Minibinder substitutions against an archaeal thioredoxin

The target is a thioredoxin from Archaea, possibly one domain of the full protein.

Target sequence: MVLVEIFGTGCARCKRMNRNVEIAVGDLEIDAEIRKIESLDAMIERGVMLTPALYVDGEAKVVGHVPCVEDIKQILLGEK

Starting binder, 66 residues: SEEKEEIIEEIKEKLERIYERRKREPEEGETEEDIRESVEINYEYGVRYIDKTGDVDAGRAILNAL

Modelled complex:
């Protein structure tokens, strides 16, 4: 099971990140837990400065932009 | 504290320009209300980051990313 954490303040870019991650996980048919983290205090504790941010298994993979679905798939496959 | 307040005030004065810039280049499907909320919450995040950490440089980076 892959842990996917999406950090964001709830804006349009954050929603697009969420949508793209869901599509990528569905396309790969992998067992993933997707967590949306929008608590400002939680983001500060994790040191997240730029949003949206995509963390996979606790490691920052993307910060400050929304990758396309294919880029997210590469990220998820490369962490196996 | 005085340096933090100066940065916060500086960015607050720029918020209208930031909002107008964002309106010219919206994200796909982003409404004007979405843009306003985005600007406001990211401003709040930058201020809170400074308040919680005392790291003015990091907070400025957050605010400048608007």
């Amino acid at each position: 099971m892959v842990l996917v954490e999406i950090f964001g303040t709830g804006c349009a870019r954050c929603k697009r990140m969420n949508r793209n991650v869901e599509i990528a996980v569905g396309d790969l048919e992998i067992d993933a837990e997707i967590r949306k983290i929008e608590s400002l205090d939680a983001m500060i504790e994790r040191g997240v400065m730029l949003t949206p941010a995509l963390y996979v298994d606790g490691e920052a993979k993307v910060v400050g932009h929304v990758p396309c679905v294919e880029d997210i798939k590469q990220i998820l496959l490369g962490e196996k | 504290s005085e340096e933090k307040e100066e940065i916060i005030e500086e960015i607050k004065e720029k918020l209208e320009r930031i909002y107008e810039r964002r309106k010219r280049e919206p994200e796909e499907g982003e409404t004007e209300e979405d843009i306003r909320e985005s600007v406001e919450i990211n401003y709040e995040y930058g201020v809170r980051y400074i308040d919680k950490t005392g790291d003015v440089d990091a907070g400025r980076a957050i605010l400048n990313a608007l």

The target's site includes a hydrophobic patch (L40, M43, I44, V48, M49, L50), the acidic D41, and a basic region around R13 and R16. All substitutions are in the binder. Nothing here is measured: both structures and binding effects are computational predictions.

1. There is reason to expect that E to Y at position 27 with I to M at position 41 makes binding weaker than in the starting design. Binder E27 originally pairs with target R16 and rests against R13, while binder I41 touches target T9. The variant cannot be placed reliably. Losing the charge may matter, but neither substitution is tested alone.

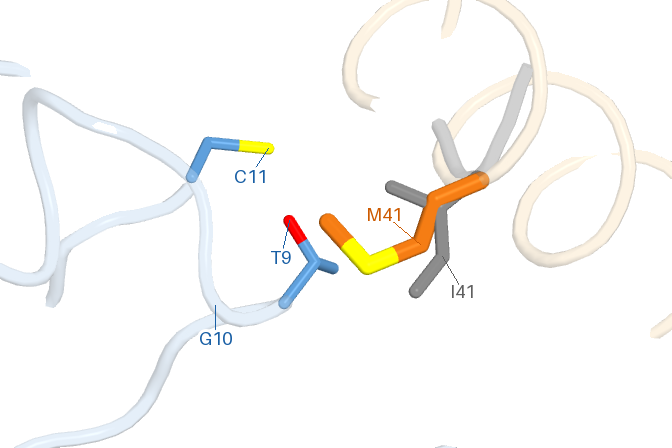
I to M at position 41, overlaid on the earlier pose near target T9, G10 and C11, with the old side chain gray, the new orange and target residues blue. Here and below, any dashes link polar atoms that lie close in one sampled model; the text follows the consensus of the predictions, so the two can differ.

2. The binder takes Y to F at position 43, R to Y at 48, A to Q at 61 and I to M at 62; predicted affinity increases over the starting design. Binder Y48 still lies against target L40 and I44, trading a salt bridge to D41 for a hydrogen bond. Tyrosine plausibly suits this partly hydrophobic, partly polar spot, though its contribution is not isolated. Binder M62 keeps the contact with target M49, while binder F43 and Q61 make no lasting contact. This becomes the current lead.

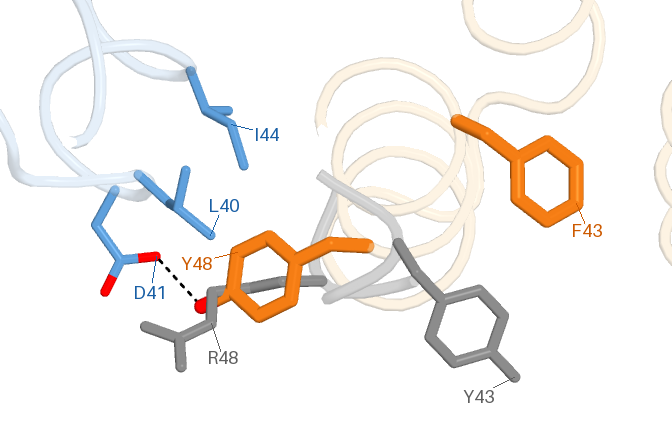
R to Y at position 48 and Y to F at 43, with target L40, D41 and I44.

3. Changing E to Y at position 27, E to I at 37 and S to A at 38 hurts predicted binding. In the current lead, E27 pairs with target R13 and R16, binder E37 touches target C11, and binder S38 hydrogen-bonds to target R13. The variant's placement is uncertain, but removing acids near the arginines is a plausible cost.

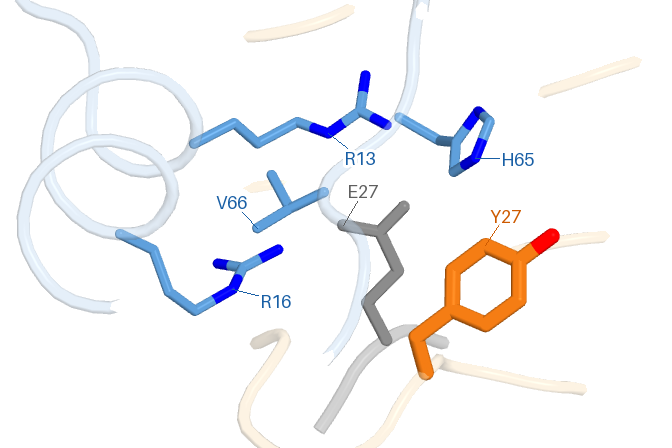
E to Y at position 27, overlaid on the earlier pose near target R13, R16 and V66.

4. There is reason to expect that E to A at position 27, E to D at 37, Y to A at 49 and K to T at 52 make binding much weaker. No dependable complex emerges. The substitutions remove groups that meet the target: E27's acid at the arginines, Y49's ring on target I44, and binder K52's charge at target D41. Any of these losses could contribute.

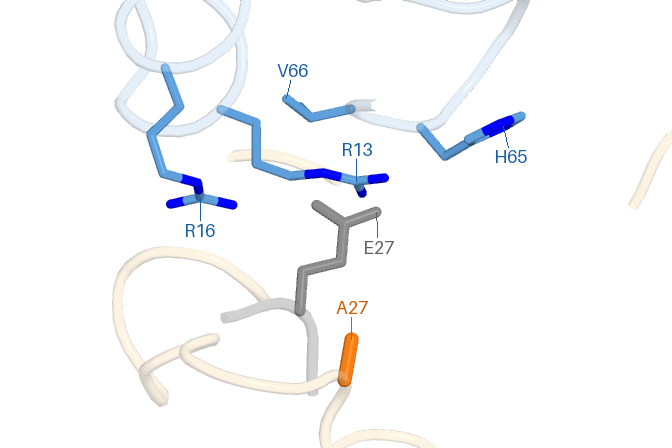
E to A at position 27, with target R13, R16 and V66.

5. The binder takes E to D at position 30 and K to N at 52; predicted affinity roughly matches the current lead, which stays. Binder D30 pairs with target R16 as well as R13, while binder E27 loses its bridge to target R16. Binder N52 gives up target D41 and I44, and new contacts form with target H65. Gains and losses may cancel.

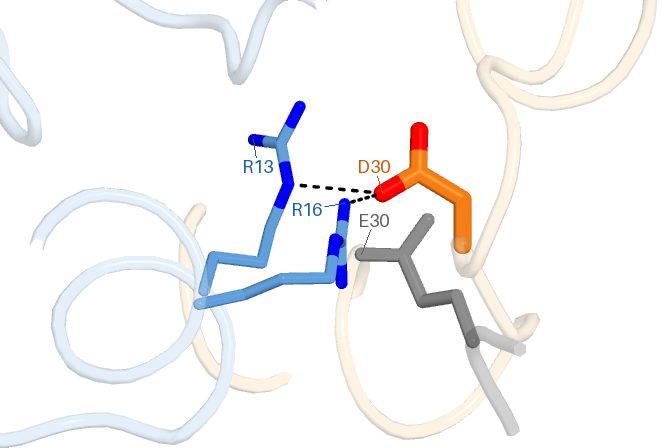
E to D at position 30, with target R13 and R16.

6. Changing I to K at position 41 and N to Q at 42 helps predicted binding, and both carry forward. Binder N42 hydrogen-bonds to target T51, whereas the longer glutamine reaches the backbone of both M49 and T51, perhaps securing that target loop better. Binder position 41 leaves target C11 and only grazes T9.

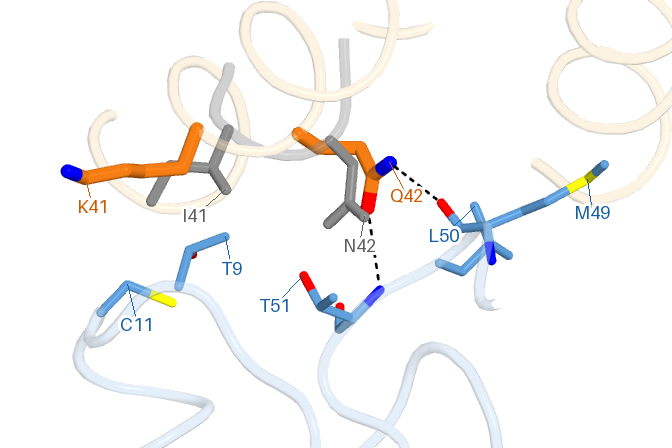
N to Q at position 42 and I to K at 41, with target T9, C11, M49 and T51.

7. There is reason to expect that R to K at position 22, E to D at 30, D to S at 34 and Y to E at 49 make binding much weaker. The variant finds no reliable orientation. Binder Y49 covers target I44 and M49 in the current lead, so placing a charge on that hydrophobic surface is one likely cause.

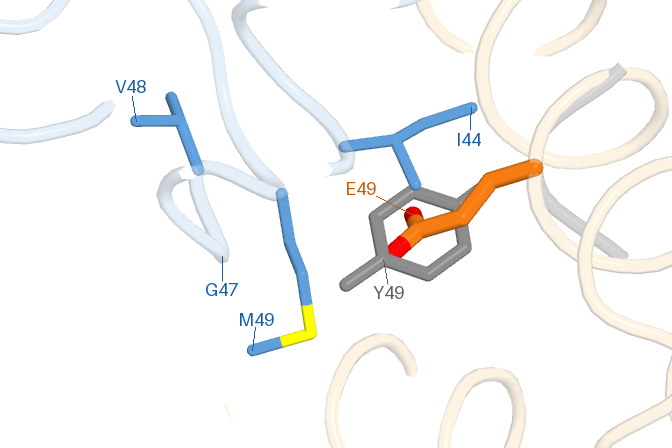
Y to E at position 49, with target I44 and M49.

8. The binder takes Q to N at position 42 and Y to W at 49; predicted affinity falls below the current lead. Binder W49 spreads beyond target I44 and M49 onto G47 and V48, but binder N42 loses the backbone hydrogen bonds. The shorter amide, the bulkier ring or both may be responsible.

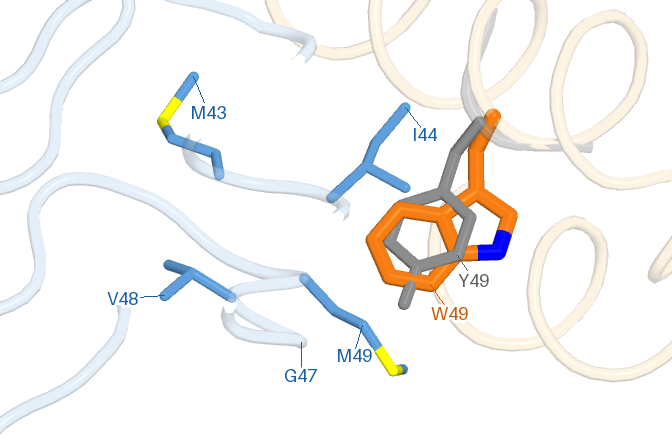
Y to W at position 49, with target I44, G47, V48 and M49.

9. Changing S to A at position 38 and D to S at 55 is about neutral for predicted binding, and neither is kept. Binder A38 rests on target R13, which serine only brushes, and binder position 55 has no stable contact either way.

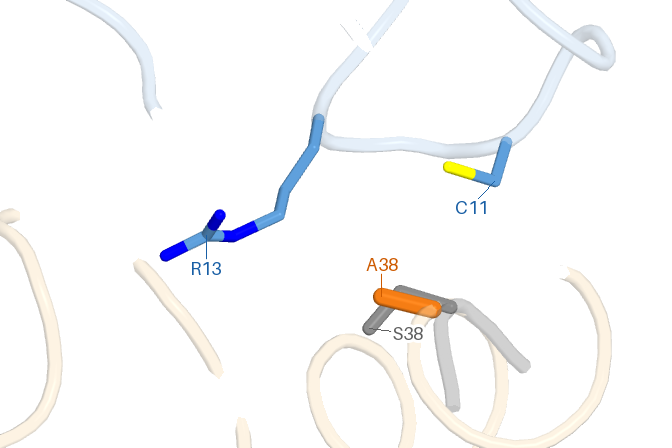
S to A at position 38, with target C11 and R13.

10. There is reason to expect that I to V at position 18, E to Q at 28 and A to M at 65 make binding stronger. All three join the current lead. Binder M65 keeps target L50 and also reaches V63, plausibly extending the hydrophobic interface. Binder Q28 now skims target R16 and C68, while binder V18 makes no lasting contact. The trial does not separate their effects.

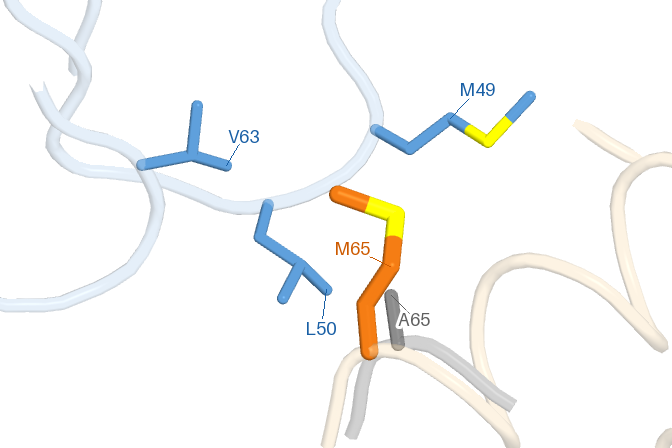
A to M at position 65, with target M49, L50 and V63.

11. The binder takes I to V at position 7 and S to A at 38; predicted affinity decreases relative to the current lead. Position 38 still touches target R13, and position 7 remains off the interface. Binder R22 slips off target R13, but that also happens in the neutral trial 9, so the contacts leave this decline unexplained.

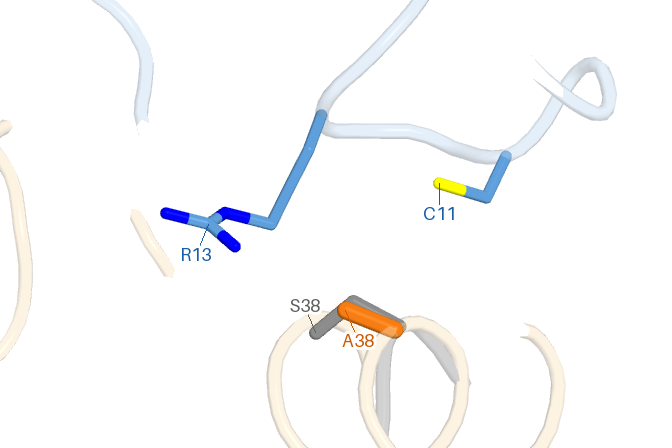
S to A at position 38, with target C11 and R13.

12. Changing D to E at position 34 and G to S at 46 helps predicted binding, and both are kept. Position 34 touches target A12 as before, and position 46 still has no persistent contact. Elsewhere, binder Q28 gains a hydrogen bond to target R16. Both new residues suit a helix better than their predecessors, so the benefit may be indirect.

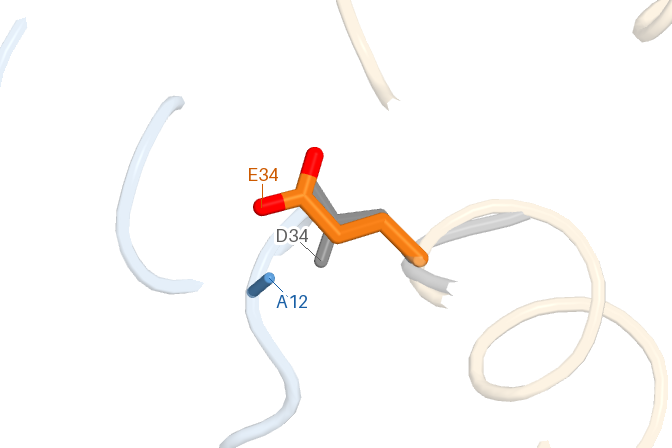
D to E at position 34, with target A12.

13. There is reason to expect that E to W at position 27 with Y to N at 45 makes binding much weaker. Binder Y45 spans target L40, M43, I44, V48 and M49 and hydrogen-bonds to the V48 backbone; asparagine retains only L40. Binder W27 touches target R13 and H65 but forfeits the salt bridges and the hydrogen bond to the V66 backbone. Both losses probably matter.

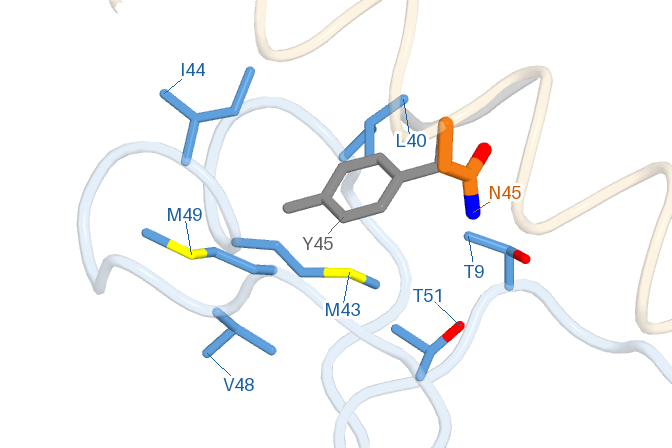
Y to N at position 45, with target L40, M43, I44, V48 and M49.

14. The binder takes S to Y at position 38, Y to I at 45 and K to H at 52; predicted affinity drops far below the current lead. Binder I45 touches target T9, L40 and T51, missing most of the patch and the backbone hydrogen bond, which suggests that hydrophobicity alone is insufficient. However, binder H52 also loses the bridge to target D41. Binder Y38 stays on target R13.

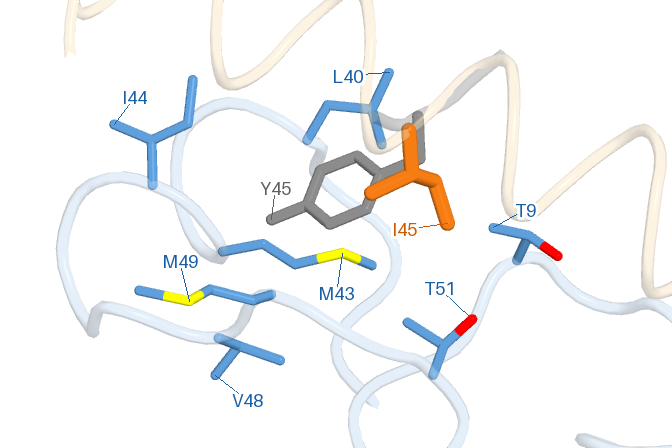
Y to I at position 45, with target T9, L40, V48 and T51.

15. Changing Q to E at position 28 and Q to N at 42 greatly hurts predicted binding. Binder Q28 hydrogen-bonds to target R16, N20 and the V66 backbone. Glutamate keeps none of these despite the nearby positive charge, perhaps because its side chain cannot donate a hydrogen bond. Binder N42 holds target T51 but again misses the M49 backbone.

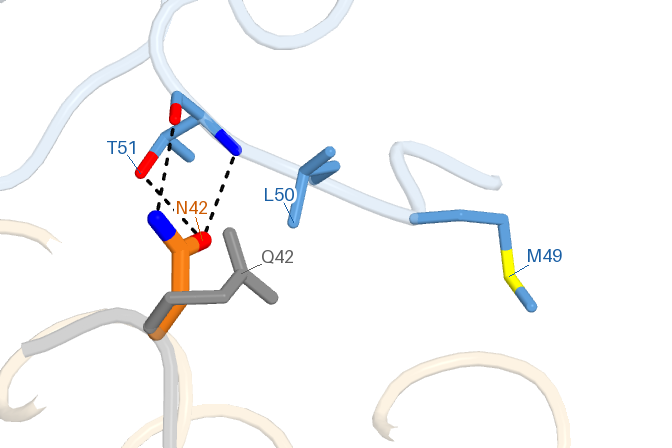
Q to N at position 42, with target M49, L50 and T51.

16. There is reason to expect that S to M at position 38 with Y to V at 45 makes binding much weaker. Binder M38 preserves contact with target R13, whereas binder V45 retains only target L40. Lacking both ring and hydroxyl, valine is the likelier cause.

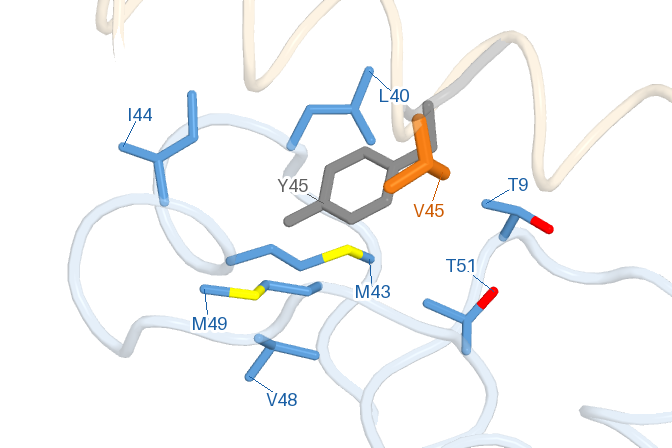
Y to V at position 45, with target L40, M43, I44, V48 and M49.

17. The binder takes E to L at position 30, S to T at 38 and Y to N at 49; predicted affinity decreases relative to the current lead. Binder L30 lies against target A12, R13 and R16 but loses the salt bridge to R16. Binder T38 adds target C11, while binder N49 releases target M49. The added packing apparently fails to offset the losses.

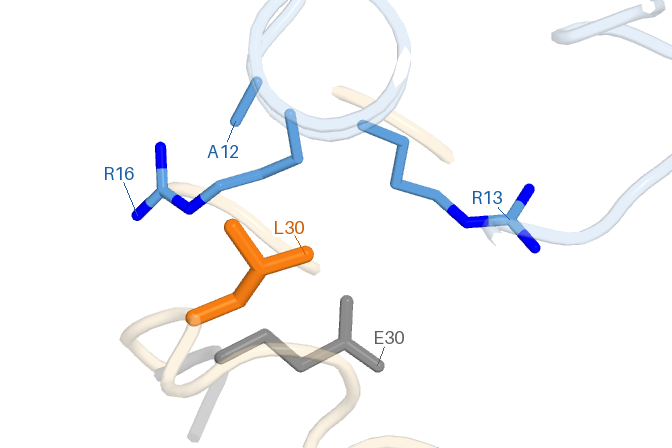
E to L at position 30, with target A12, R13 and R16.

The best design is the one from trial 12, with a confidently modelled interface and far better predicted binding than the start.

Final sequence: SEEKEEIIEEIKEKLERVYERRKREPEQGETEEEIRESVEKQFEYSVYYIDKTGDVDAGRQMLNML

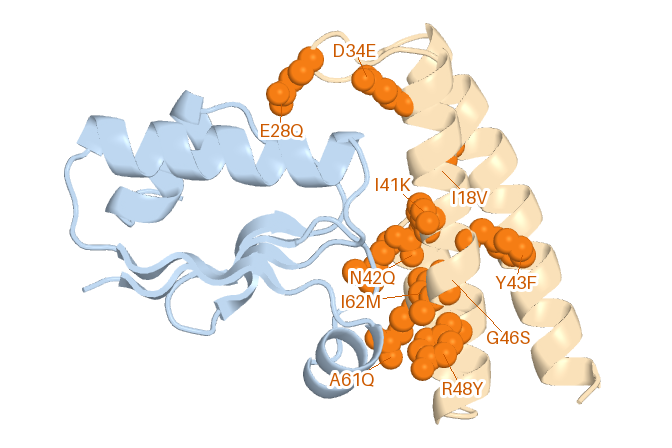
The final complex, with the target pale blue, the binder pale orange and side chains that differ from the start as orange spheres.

Because every trial combines substitutions, preferences at single positions are inferences. On the target's hydrophobic patch, the predictions favor tyrosines at binder positions 45, 48 and 49, most clearly Y45, which combines broad packing with a hydrogen bond to the target V48 backbone. Binder M62 and M65 extend that cover over target M49, L50 and V63.

For polar contacts, the predictions favor glutamine at binder position 42 to reach the target M49 and T51 backbone, and at binder position 28 to meet target R16, N20 and V66. Acids at binder positions 27 and 30 complement the target's arginines. Binder K52 pairs with target D41 but appears more replaceable. The predictions disfavor designs that remove the acid at binder position 27, put a smaller side chain at 45 or 49, add a negative charge at 28 or 49, or shorten Q42.